# Nanobody variants against Q9YBD5

The starting design is a 119-residue nanobody (VHH) that sits across helices and loops of its target, the protein with UniProt accession Q9YBD5.

Starting design: EVQLVESGGGVVQPGGSLRLSCAASGFWFSEYMMSWVRQAPGKGPEWVSSIYNRSGRTMYADSVKGRFTISRDNSKNTLYLQMNSLRPEDTALYYCAKDFYSWQKHDRSSQGTLVTVSS

Target: MEGEGLLVRKIRSGVVIDHIPPGRAFTMLKALGLLPPRGYRWRIAVVINAESSKLGRKDILKIEGYKPRQRDLEVLGIIAPGATFNVIEDYKVVEKVKLKLPEESQGVLRCPNPTCITRKEREKAVSKMVLVSQDPPAYRCVYCGTTVMGDEIHDLISP

Computed backbone of the complex, before any changes:
């Protein structure tokens, strides 16, 4: 019976993100534009607070039929560095990527400084944030020098 | 659908206080940073304050720092702005915004609440 006790059945195609630090699965869905109700067009399985030999506890996200975009790896790497991103085709992993904090983010992380040139629509300057610390994660705006760290970074991901 | 309903505005004398509320529905309130924005008559929108989602850390425009306090109650899907030591230049339509990006655009889903400070 325990072989039938898999928390979530295997998917034929799509994306599986494993080893997500607990509490971040819904933040990932939000950043991908898949948080309900918009996400109801997708078959999504979310496992919250599962046991993990690697992390103690983890979240798992399975999105059937999803075709990942290049921006998705950057976005998810910001939210859950160290998580495992798996592309699935015909029930097999065809690509496996360990997510990591990008060294820089252009157009994805917005600067939180309301007077920054990148916040002024008329200036047409695209945000550029550079990694200045891995632990805790921290990014600095190249234009105004404002630094953001930790979970606050997640609030700055552009839709 | 996203709904943001502001309340608590009114007419006060200089030095007075008001507490604004923003009731949110139609989205996962606890997953978004929230902001207060104001628009004085004949002026463009001006950012007032923001509060981060998870950390709860707050930010204020220089013009209101020390006088205004932003807070949120995720269990009630409600954002607050306590305004103390009000001045005539605080007179404006106040509205809340779901995230950083929307407060600079004329794409509001709410009417806002009017605050008038006059003697």
């Amino acid at each position: 019976m325990e072989g039938e006790g898999l928390l979530v059945r295997k998917i034929r195609s799509g994306v599986v993100i494993d080893h997500i630090p607990p509490g971040r699965a819904f933040t990932m869905l939000k950043a991908l534009g898949l948080l309900p109700p918009r996400g109801y067009r997708w078959r999504i399985a979310v496992v919250i607070n599962a046991e993990s030999s690697k992390l103690g506890r983890k979240d798992i996200l399975k999105i059937e039929g999803y075709k990942p975009r290049q921006r998705d790896l950057e976005v998810l790497g910001i939210i859950a560095p160290g998580a495992t991103f798996n592309v699935i085709e015909d029930y097999k992993v065809v690509e496996k990527v360990k997510l990591k904090l990008p060294e820089e983010s252009q157009g994805v992380l917005r600067c939180p400084n309301p007077t920054c040139i990148t916040r002024k629509e008329r200036e047409k300057a695209v945000s550029k944030m550079v990694l200045v610390s891995q632990d805790p994660p921290a990014y600095r705006c190249v234009y105004c020098g404002t630094t953001v760290m930790g979970d606050e970074i997640h609030d700055l991901i552009s839709p | 659908e996203v709904q943001l309903v502001e309340s608590g505005g009114g007419v006060v004398q200089p030095g007075g206080s008001l507490r604004l509320s923003c009731a949110a529905s139609g989205f996962w309130f606890s997953e978004y940073m929230m902001s207060w924005v104001r628009q004085a008559p004949g002026k463009g929108p001006e950012w007032v304050s923001s509060i981060y989602n998870r950390s709860g850390r707050t930010m204020y425009a220089d013009s209101v720092k020390g006088r205004f306090t932003i807070s949120r109650d995720n269990s009630k899907n409600t954002l607050y702005l306590q305004m103390n030591s009000l001045r005539p230049e605080d007179t404006a339509l106040y509205y809340c915004a779901k995230d950083f990006y929307s407060w600079q655009k004329h794409d509001r889903s709410s009417q806002g609440t009017l605050v008038t400070v006059s003697s």

All structures and outcomes here are computed, not measured in an assay. Numbering is sequential along each chain rather than by an antibody scheme, and residues belong to the binder unless marked as the target's.

W28, E31 and Y32 lie against the target helix carrying F26, T27 and K30. M33, Y52, N53, R54, S55 and R57 gather around an acidic helical patch formed by target D151, E152 and D155. W47, D99, F100, Y101, W103 and Q104 meet the region spanning target R110 to R119.

## 1. Y52->N and S55->Y

Bearing Y52->N and S55->Y, the binder is predicted to bind far less strongly than the starting design, which remains the current lead. In the lead, Y52 rests on target E152 and D155, and S55 hydrogen-bonds to target E152. The mutant cannot be placed reliably. Either removing one ring or crowding in another could be responsible.

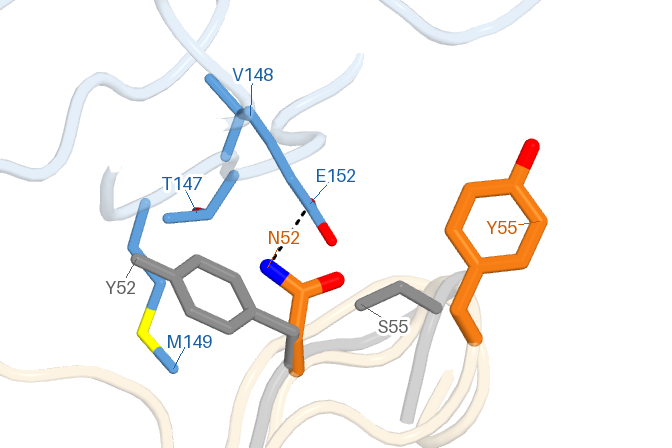
Y52->N and S55->Y near target T147, V148, M149 and E152, with the old binder laid onto the new pose (old side chains gray, new ones orange, target residues blue). Each close-up shows one of several predicted models, with close polar atoms joined by dashes; the text goes by what most predictions agree on, which may be fewer bonds.

## 2. R54->T

Modeling suggests that, upon R54->T, the binder keeps about the same affinity, so the lead stands. R54 hydrogen-bonds to target T27 and leans on target D151. Threonine keeps the latter contact and bonds instead to target D155 and the backbone of target D151 and E152. Elsewhere, Y101 gains contacts while R57 and Q104 lose some, and these exchanges may cancel out.

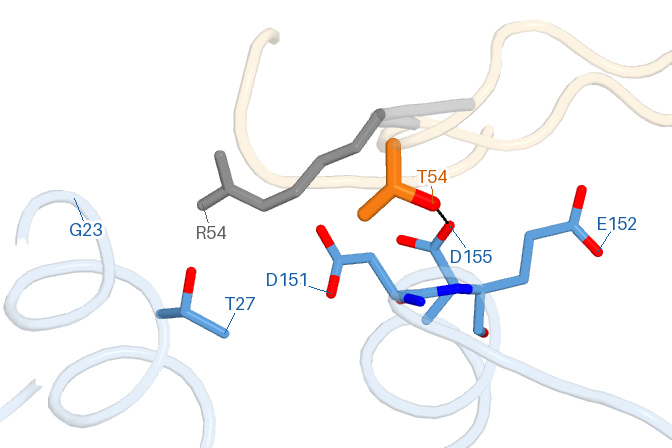
R54->T with target G23, T27, D151, E152 and D155.

## 3. R54->G and W103->Y

In this model, R54->G with W103->Y probably leaves the binder worse at binding, and neither is kept. The original side chains reach target T27 and D151 (R54) and target R119 (W103), while the mutant has no dependable pose. Glycine may loosen its loop, or tyrosine may cover the target arginine less well, but the effects cannot be separated.

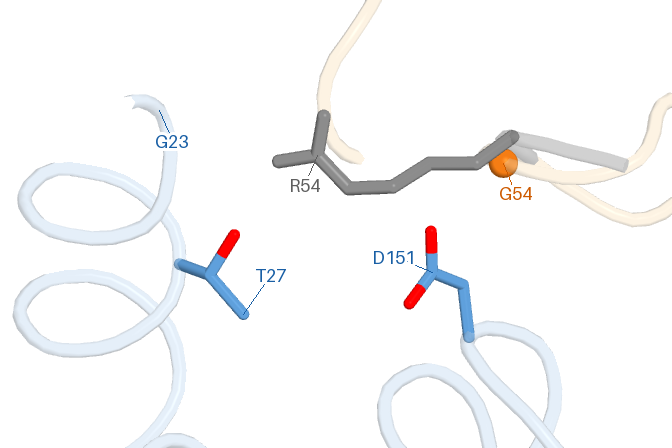
R54->G with target G23, T27 and D151.

## 4. M33->A and R54->S

With M33->A and R54->S, the binder is predicted to bind more strongly, and this mutant becomes the current lead. A33 still touches target D155, as methionine does. S54 gives up the bond to target T27, stays against target D151 and bonds to the backbone of target D151 and E152. F100 loses its packing against target R119.

Smaller side chains may settle more easily against the acidic helix. However, threonine makes similar backbone bonds in mutant 2 without a gain, and neither substitution can be credited alone.

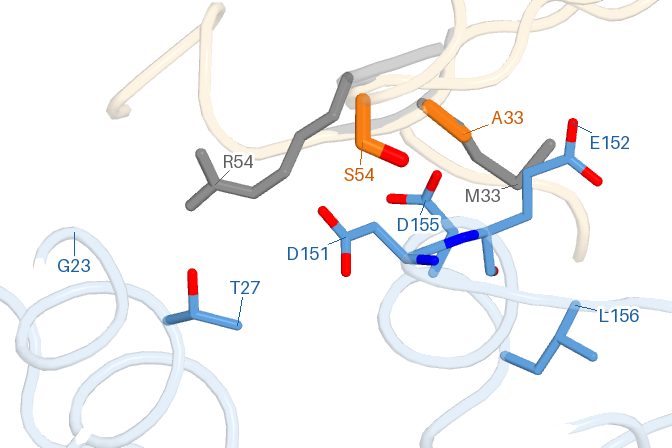
M33->A and R54->S with target T27, D151, E152, D155 and L156.

## 5. Y101->V

Upon Y101->V, the modeled affinity holds roughly steady, and the lead is unchanged. Y101 lies against target R110 and R119 and bonds to the former's backbone, whereas valine only grazes target R119. New contacts may compensate, including a salt bridge from D99 to target R110 and a bond from S102 to the backbone of target R119.

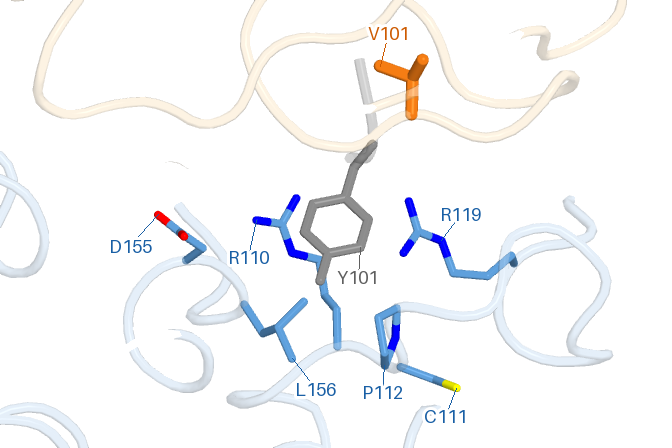
Y101->V with target R110, C111, P112, R119, D155 and L156.

## 6. A33->M and S54->E

In this model, A33->M with S54->E appears to leave the binder far worse at binding, and both are dropped. The lead has A33 against target D155 and S54 bonded to the backbone of target D151 and E152. No reliable arrangement emerges for the mutant. With methionine restored, it differs from the starting design only by glutamate at 54, which suggests repulsion from the acidic patch.

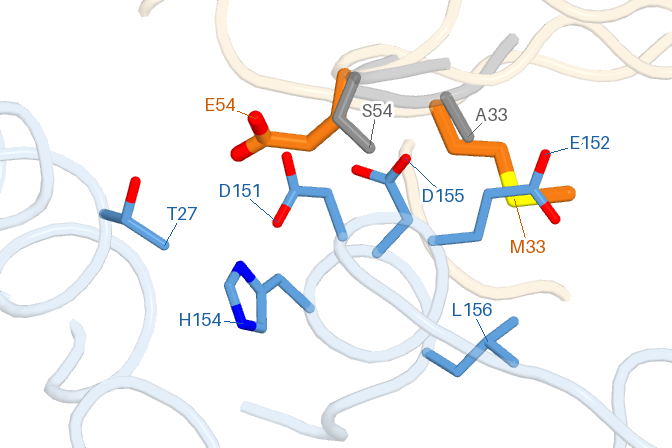
A33->M and S54->E with target T27, D151, E152, H154, D155 and L156.

## 7. Q104->Y

Bearing Q104->Y, the binder is expected to bind with about the same strength, so the lead keeps glutamine. Q104 touches target R119 and bonds to its backbone, while tyrosine rests on target E121 instead. Along with shifts in hydrogen bonding elsewhere, this looks like an even trade.

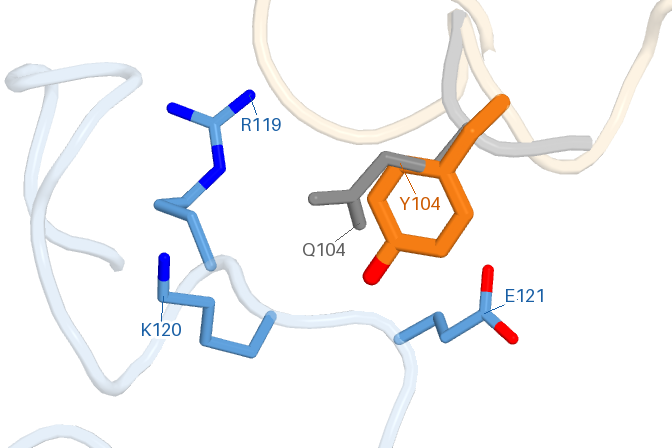
Q104->Y with target R119, K120 and E121.

## 8. Q104->E

Modeling suggests that, upon Q104->E, the binder gains affinity, making this mutant the current lead. Glutamate loses glutamine's bond to the backbone of target R119 but stays against that residue and forms salt bridges with both target R110 and R119. The two side chains are similar in size, so the gain likely comes from placing a negative charge beside the arginines.

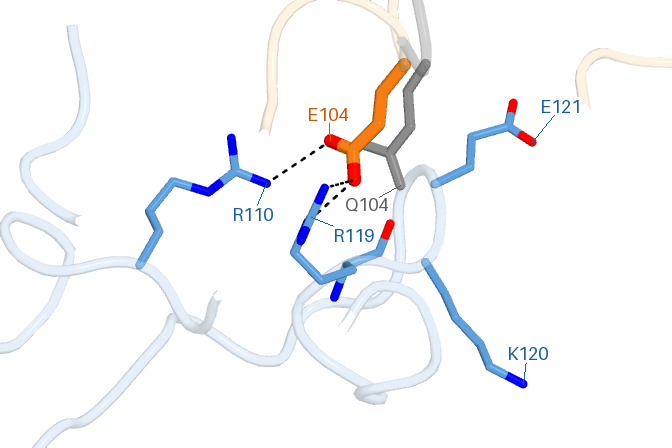
Q104->E with target R110, R119, K120 and E121.

## 9. N53->A

In this model, N53->A appears to leave the binder no better or worse at binding, and it is not carried forward. In the current lead, N53 bonds to target D155 only through its own backbone, and alanine does the same. The amide seems dispensable here, although new bonds from S54 to target D155 could mask a cost.

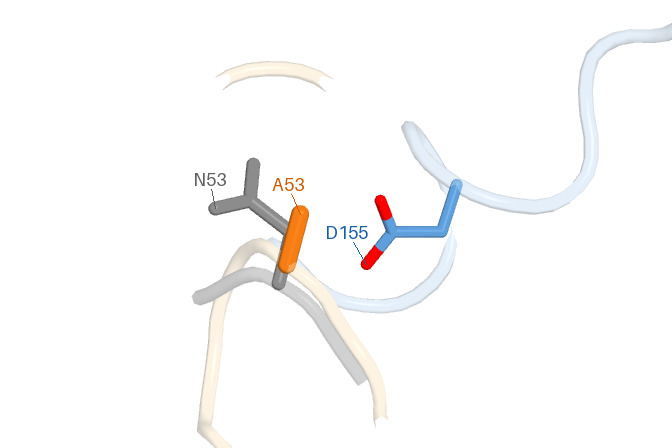
N53->A with target D155.

## 10. N53->S

Carrying N53->S, the binder is predicted to bind far more strongly, and the mutant takes over as the current lead. Serine keeps the backbone bond to target D155 and adds one from its hydroxyl. R57 now bonds to the backbone of target T147 and M59 meets target P112, while S54 and R57 give up some contact with the acidic patch.

A short donor well placed for the carboxylate plausibly explains the advantage. Alanine also brings M59 to target P112, but has no hydroxyl and gives no gain.

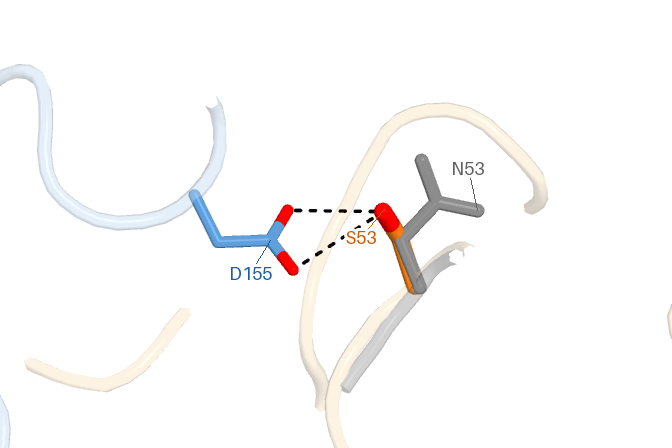
N53->S with target D155.

## 11. E31->K

Upon E31->K, the binder roughly retains its modeled affinity, and the lead stays as it is. Lysine loses the side-chain bond to target T27 but keeps the bond from its backbone to target K30. W28 also parts from target L35, while Y101 reaches target S158. Tolerance of this reversal suggests that charge matters little at position 31.

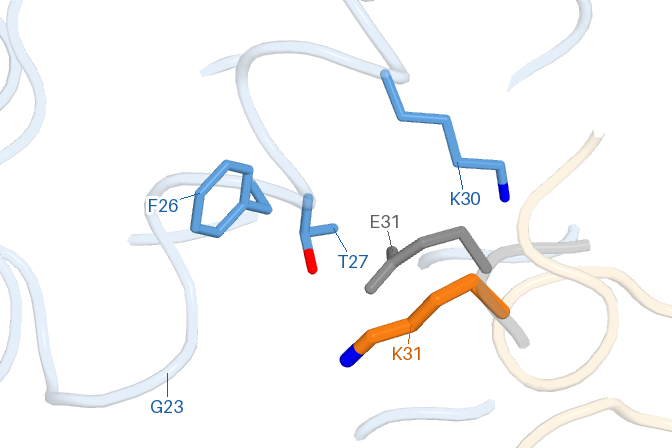
E31->K with target G23, F26, T27 and K30.

## 12. Y32->I and F100->E

In this model, Y32->I with F100->E makes the binder much worse at binding, and the pair is set aside. In the lead, Y32 lies along target K30, while F100 nestles among target P112, D155 and L156 and bonds through its backbone to target R119. The mutant's placement is too uncertain to assign contacts. A carboxylate in a partly hydrophobic site beside an aspartate is probably costly, but losing the Y32 ring may also contribute.

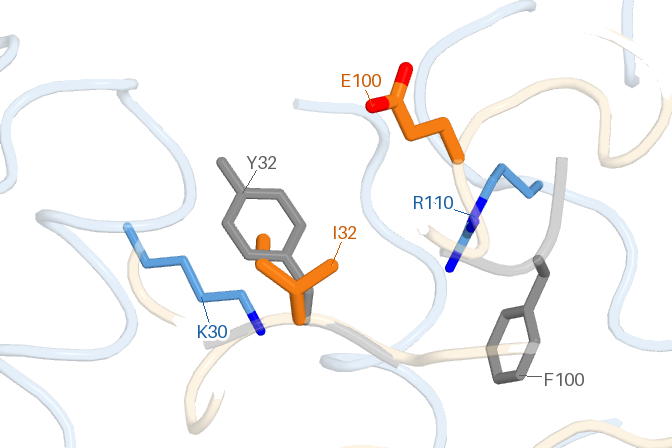
Y32->I and F100->E near target K30 and R110, with the old binder laid onto the new pose.

## 13. Y52->S

Bearing Y52->S, the binder is predicted to bind far less strongly, so the lead keeps tyrosine. The ring lies across target E152 and D155, and with serine no trustworthy pose is found. This single substitution suggests that the ring's broad surface supports the interface, and that its loss could also account for mutant 1.

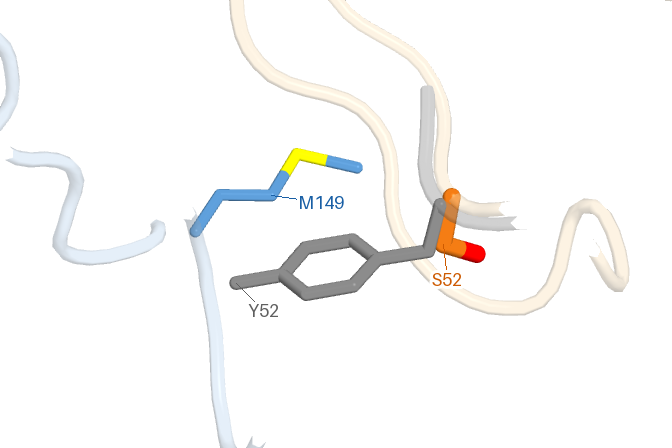
Y52->S near target M149, with the old binder laid onto the new pose.

## 14. E104->I

Modeling suggests that, upon E104->I, the binder loses affinity, and glutamate stays. Isoleucine touches target R119 and E121 but cannot form the salt bridges to target R110 and R119. The contacts of R57 with target T147 and M59 with target P112 also disappear. Together with mutants 7 and 8, this points to charge rather than bulk as the useful property at 104.

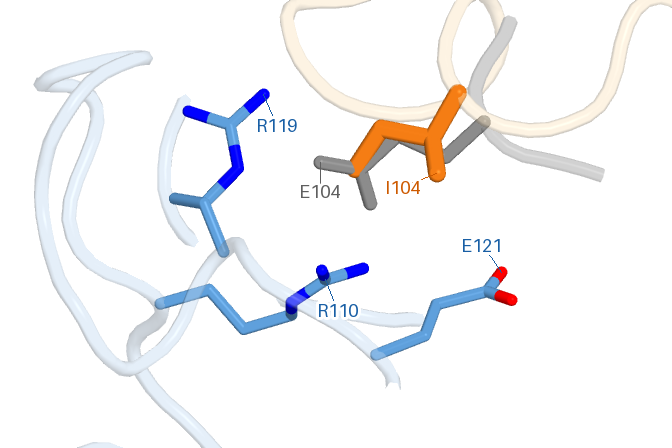
E104->I with target R110, R119 and E121.

## The best design and what the target favors

Mutant 10 is the best overall. It carries M33->A, N53->S, R54->S and Q104->E, has a confidently modeled interface, and is predicted to bind far more strongly than the starting design.

Final design: EVQLVESGGGVVQPGGSLRLSCAASGFWFSEYAMSWVRQAPGKGPEWVSSIYSSSGRTMYADSVKGRFTISRDNSKNTLYLQMNSLRPEDTALYYCAKDFYSWEKHDRSSQGTLVTVSS

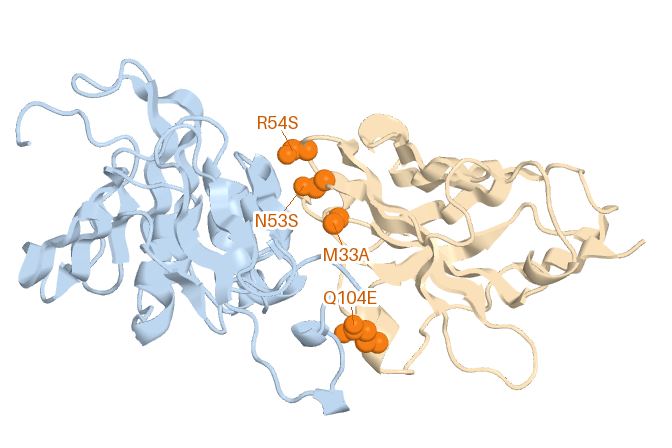
The whole final complex, with the target pale blue, the binder pale orange and the side chains that differ from the start as orange spheres.

At the target's acidic helix, the predictions favor tyrosine at 52, a short hydroxyl donor at 53, and small residues at 33 and 54, which are supported only as a pair. Beside target R110 and R119, they favor glutamate at 104 over the neutral residues tried. They also favor keeping the rings of Y32 and F100, although their separate contributions are unresolved. Positions 31 and 101 appear more forgiving.

The predictions argue against shrinking Y52, removing the charge at 104, or placing an acidic side chain next to the target's own acids, at 54 and possibly at 100.